Scientist: A phenylalanine on one of the target's helices stands out at this site, with the binder's fifth helix packed against it. The target is the glycerol-3-phosphate ABC transporter ATP-binding protein of Pseudomonas syringae group genomosp. 2.

Target: MILNKGHVEQIGTPTDIYDQPASIFVASFIGTPPMNLLPVHCLDDNVLILADGQRLPIKLGIASNRTGKWLMGLRPETVVLGQTGVTATVESSENLGSHSLLYCQLAGTRCVVSLAERQHLMPGTQIRLAIHPAPLLFDIESGQRQLVSFSQTTK

Starting minibinder, our first baseline: SSEELDRIVDEASEEELLDILREIKDRLRRGEDPEEQARLARRAIRRLGFFPQQAEVFLHIVESKNGEERFNSFIDALREKLRKRREAAQ

Colleague: That is target F29. Every structure and binding effect here, however believable, is computed rather than measured.

Scientist: Does the binder variant F51I+S73D bind less or more avidly than the baseline?

Colleague: Much less avidly, by prediction, with no reliable pose. Loop residue F51 lies against target T32, P33 and P34, and S73 in helix 5 hydrogen-bonds to target N4. Isoleucine may fit the prolines less well than a flat ring.

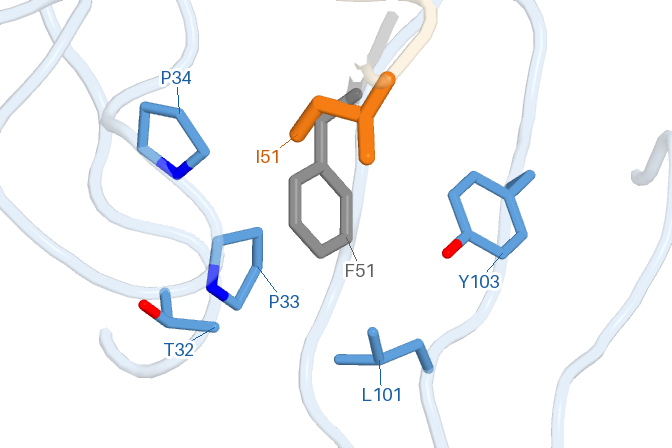
F51I beside target T32, P33 and P34, with the old side chain gray, the new orange and target residues blue. Dashes in these pictures mark polar contacts in a single prediction; the text goes by what most predictions agree on, which may be fewer bonds.

Scientist: Should I expect R70L+F74Y to leave binding intact, or change it?

Colleague: Change it for the better, the predictions say, so this becomes the baseline. In helix 5, position 70 trades a hydrogen bond to target E141's backbone for packing on target F25. Y74 keeps target F29 and adds F25 and S28. Covering more aromatic surface plausibly helps.

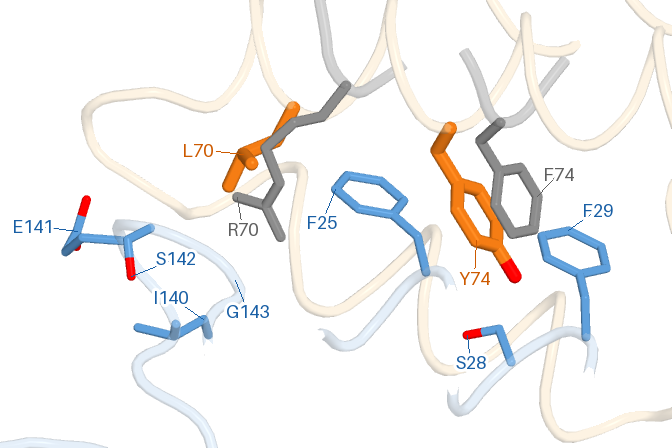
R70L+F74Y near target F25, S28, F29 and E141.

Scientist: Would P52H+L70Q+D76Y be a step backward?

Colleague: Yes, predicted binding worsens sharply, and the pose is uncertain. P52 in helix 4 packs against target Y103 and V112, where histidine may be too bulky. L70's packing on target F25 is also at stake, while D76 only grazes target K5.

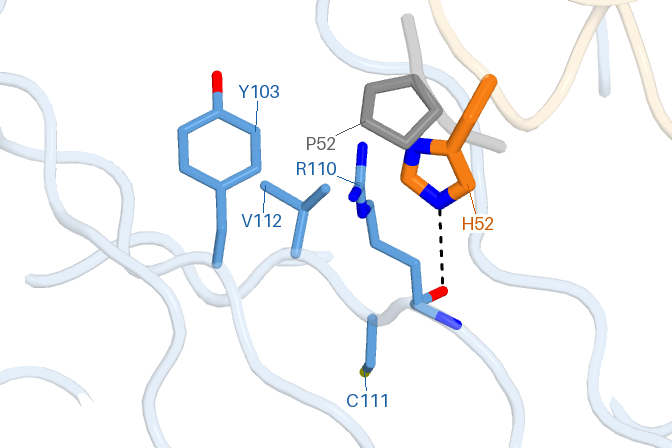
P52H near target Y103, R110 and V112.

Scientist: Is V57M+I61W a weaker or stronger binder?

Colleague: Far weaker, as modelled. In helix 4, M57 keeps target L37 and adds I24, and W61 presses on target I24, which isoleucine only brushes. But binder L70 and S73 leave target F25, suggesting that the extra bulk displaces helix 5.

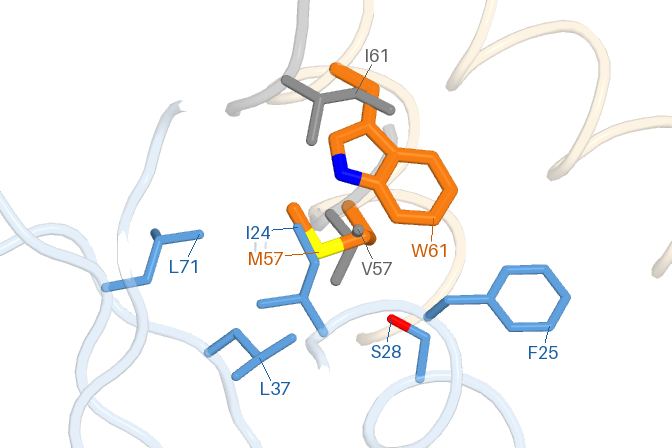
V57M+I61W near target I24, F25 and L37.

Scientist: Does F51P+Q53G+Q54I preserve binding or alter it?

Colleague: It alters predicted binding, much for the worse, leaving no dependable pose. Besides F51's ring, it removes helix 4 amides: Q53 hydrogen-bonds to target N36 and P34's backbone, and Q54 to target S28's backbone. Neither glycine nor isoleucine has a side chain capable of that.

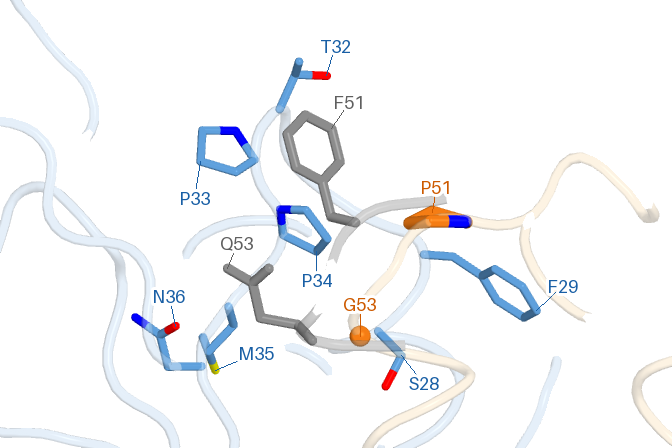
F51P and Q53G near target P33, P34 and N36.

Scientist: Is F50L+E56Q+E69A a setback?

Colleague: Yes, a large predicted one. Loop residue 50 lets go of target F29. E56 in helix 4 packs on target T109 and R110 and bonds to R110's backbone, whereas Q56 turns to target L37. Position 69 makes no lasting contact either way.

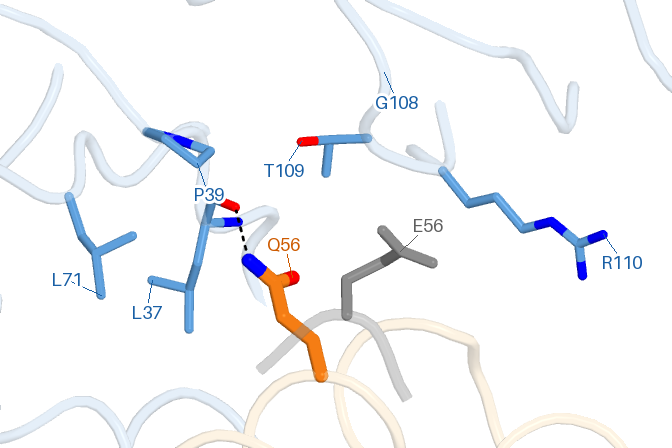
E56Q near target L37, T109 and R110.

Scientist: Does R42L+F50W bind less or more tightly?

Colleague: Much less tightly, by prediction, and without a trustworthy pose. R42 in helix 3 packs against target R110 despite their like charges, and F50 against target F29. Any relief from repulsion may be outweighed by lost packing or an oversized tryptophan.

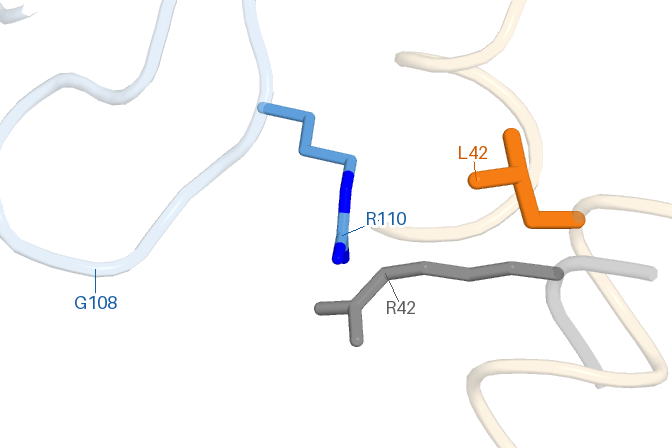
R42L near target G108 and R110.

Scientist: Should L70H+S73R leave binding as it is?

Colleague: No, computed binding improves, making this the baseline. Both positions still pack on target F25, but H70 adds hydrogen bonds to the backbone of target I140 and E141, and R73 forms a salt bridge with target E9. Each seems suited to an aromatic patch with polar edges.

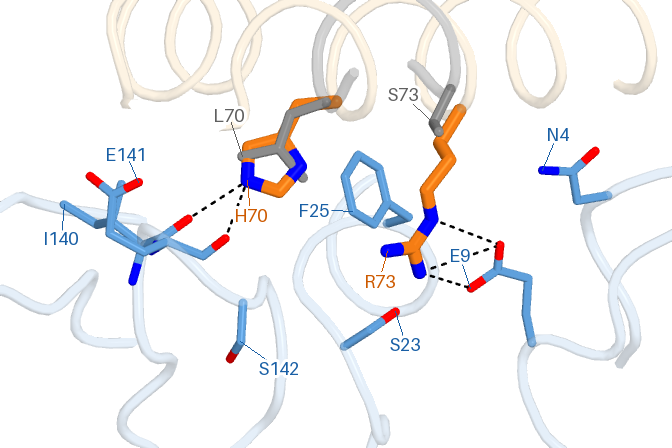
L70H+S73R near target E9, F25, I140 and E141.

Scientist: Would F51S+H60E set the binder back?

Colleague: Yes, severely in the predictions, with no credible pose. Serine offers the target prolines little to pack against. H60 in helix 4 touches target P39 and L71 and hydrogen-bonds to T109, a largely nonpolar setting that may disfavor a carboxylate.

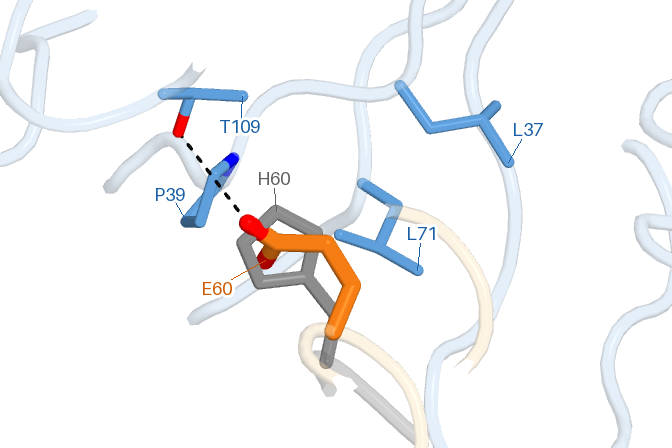
H60E near target P39, L71 and T109.

Scientist: Does F51W+Y74F+A77K bind less or more avidly?

Colleague: More avidly, as modelled, and it becomes the baseline. W51 keeps target T32, P33 and P34 while reaching L101 and Y103. Positions 74 and 77 stay on target F29. The larger ring is a tempting explanation, but it is not tested alone.

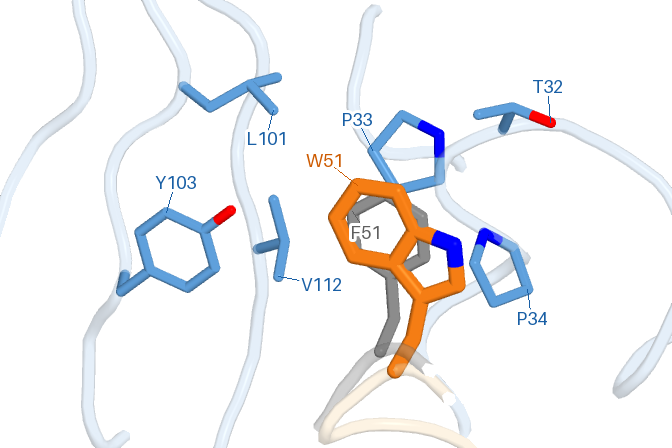
F51W near target P33, P34, L101 and Y103.

Scientist: Does binding stay intact with Q53E+H70A?

Colleague: No, predicted binding falls steeply and the pose is unresolved. Glutamate has glutamine's shape but cannot donate a hydrogen bond to target P34's backbone. Alanine lacks the ring with which H70 meets target F25, I140 and E141. Either could be responsible.

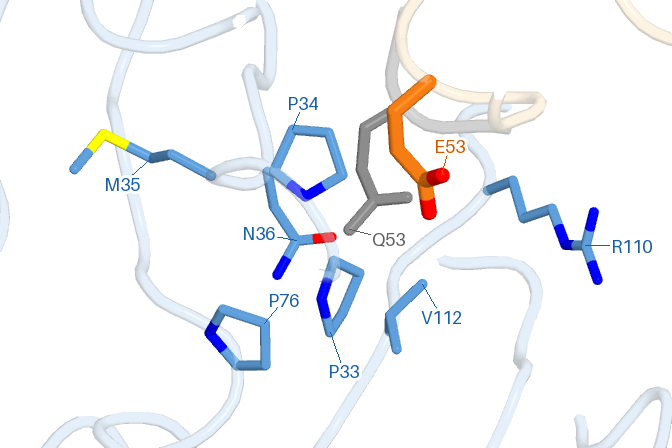
Q53E near target P34, N36 and V112.

Scientist: Would E80Q+K81R be a step backward?

Colleague: More like standing still, the predictions suggest, so the baseline stays. In helix 5, position 80 has no persistent contact before or after. R81 packs on target F29 as lysine does and bonds to its backbone, without evident benefit.

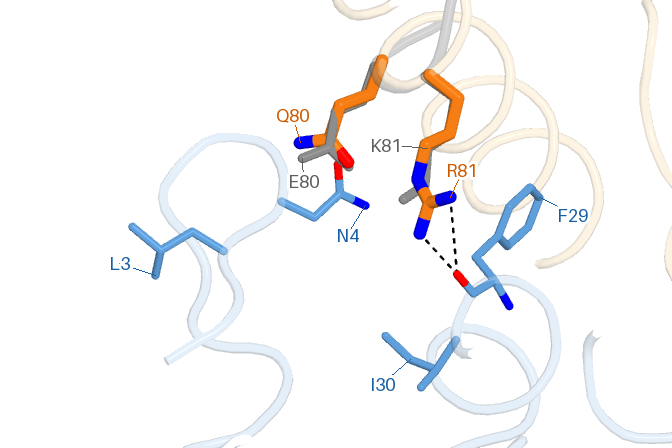
E80Q+K81R near target N4, F29 and I30.

Scientist: Does E56D+R73A weaken or strengthen binding?

Colleague: It weakens predicted binding greatly, and the pose shifts. The shorter D56 only skims target L37, T109 and R110, losing the backbone bond. A73 touches target V8 and F25 but cannot pair with E9. Reach probably matters at both positions.

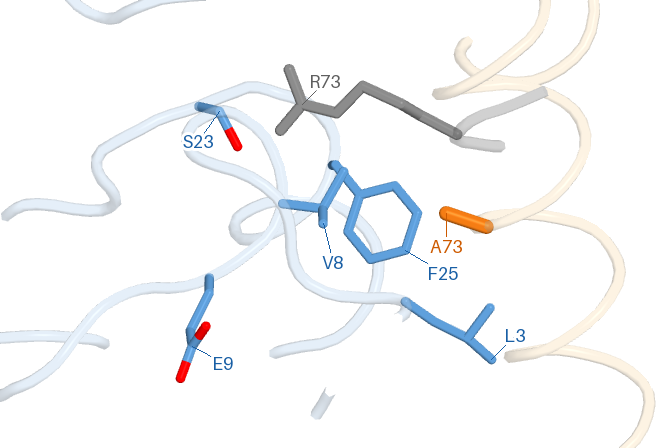
R73A near target V8, E9 and F25.

Scientist: Should I expect Q53A+K65Y to change binding?

Colleague: Yes, much for the worse, by prediction. A53 rests on target S28, giving up P34, N36 and V112. In the loop after helix 4, Y65 bonds to target S142's backbone instead of holding E141 as K65 does, apparently too little compensation.

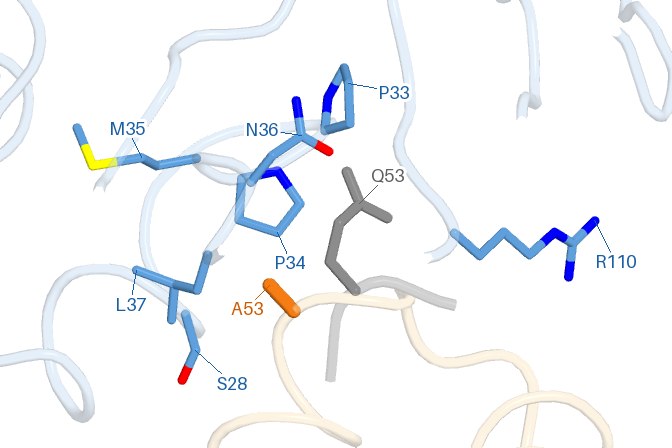
Q53A near target S28, P34 and N36.

Scientist: Does V57I+R73F lose ground?

Colleague: Yes, modelled binding worsens. I57 meets target S28 and L37 just as valine does. F73 packs on target V8 and F25 but forfeits the E9 salt bridge, and binder E56 loses its bond to target R110.

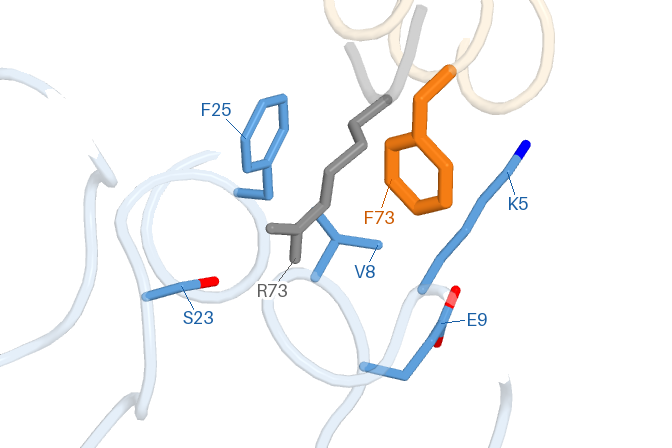
R73F near target V8, E9 and F25.

Scientist: Is S64N+R73L less or more avid?

Colleague: Less avid, by prediction. Loop position 64 is marginal, grazing target I140 with either residue. L73 touches target V8 but loses both E9 and F25. Nonpolar packing again seems a poor exchange for the charge pair.

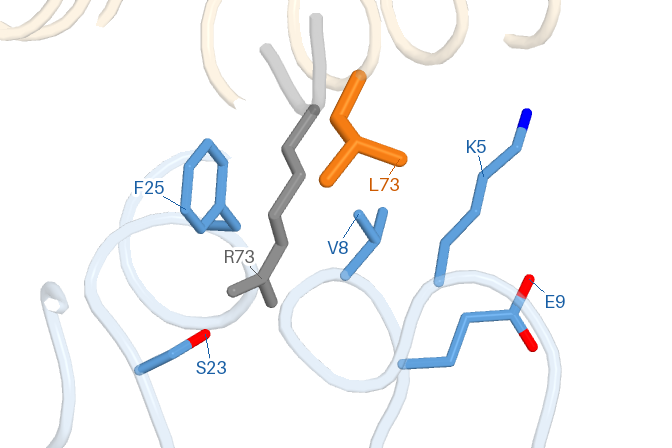
R73L near target V8, E9 and F25.

Scientist: Does R73P+L78A leave binding intact?

Colleague: No, it causes a large predicted loss. P73 keeps target F25 but not E9, and proline may distort helix 5. A78 still touches target F29, though binder F50 and K81 come away from it.

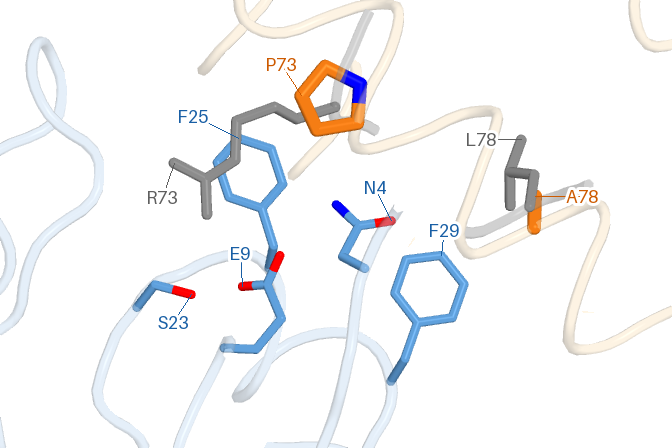
R73P+L78A near target E9, F25 and F29.

Scientist: Would E56R+K65Q be a step backward?

Colleague: Yes, a long one in the predictions. R56 abandons target T109 and R110 for P39, perhaps repelled by R110's positive charge. Q65 loses target E141 and finds no stable partner.

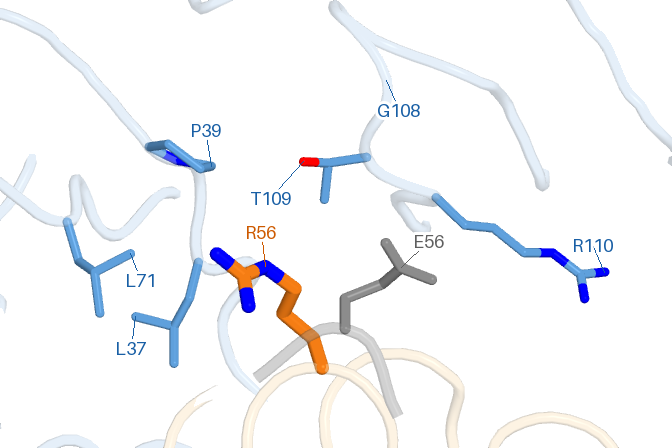
E56R near target P39, T109 and R110.

Scientist: Which design comes out best overall?

Colleague: The baseline reached with F51W+Y74F+A77K. Relative to the start it carries F51W+R70H+S73R+A77K, with position 74 back to phenylalanine. It is predicted to bind far better, with a confidently modelled interface.

Its sequence: SSEELDRIVDEASEEELLDILREIKDRLRRGEDPEEQARLARRAIRRLGFWPQQAEVFLHIVESKNGEEHFNRFIDKLREKLRKRREAAQ

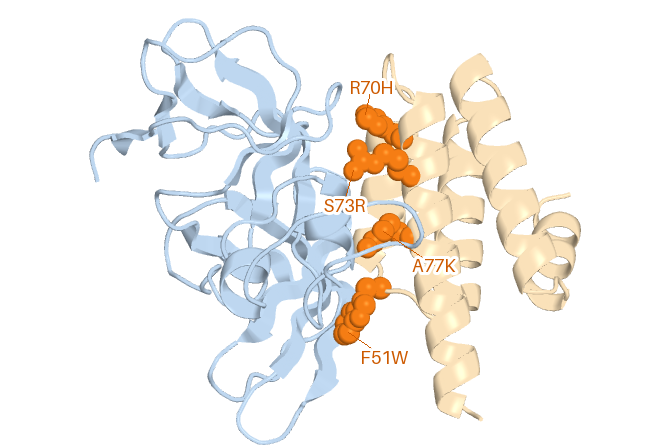
The final complex, with the target pale blue, the binder pale orange and side chains that differ from the start as orange spheres.

Scientist: What does this target want from a binder?

Colleague: The predictions favor a large aromatic at binder position 51, over the target's prolines, followed by P52. They favor glutamines at 53 and 54 for hydrogen bonds to target P34, N36 and S28, glutamate at 56 against target R110, and histidine at 60 by target T109. Binder K65 holds target E141, while H70 and R73 cover target F25 and reach the E141 backbone and E9, respectively. Binder F50, F74, K77, L78 and K81 surround target F29.

They disfavor nonaromatic residues at 51, replacing Q53 or E56 even with close relatives, adding bulk at 57 and 61 together, and giving up the positive charge at 73. Because substitutions always come in groups here, each single-position preference remains an inference.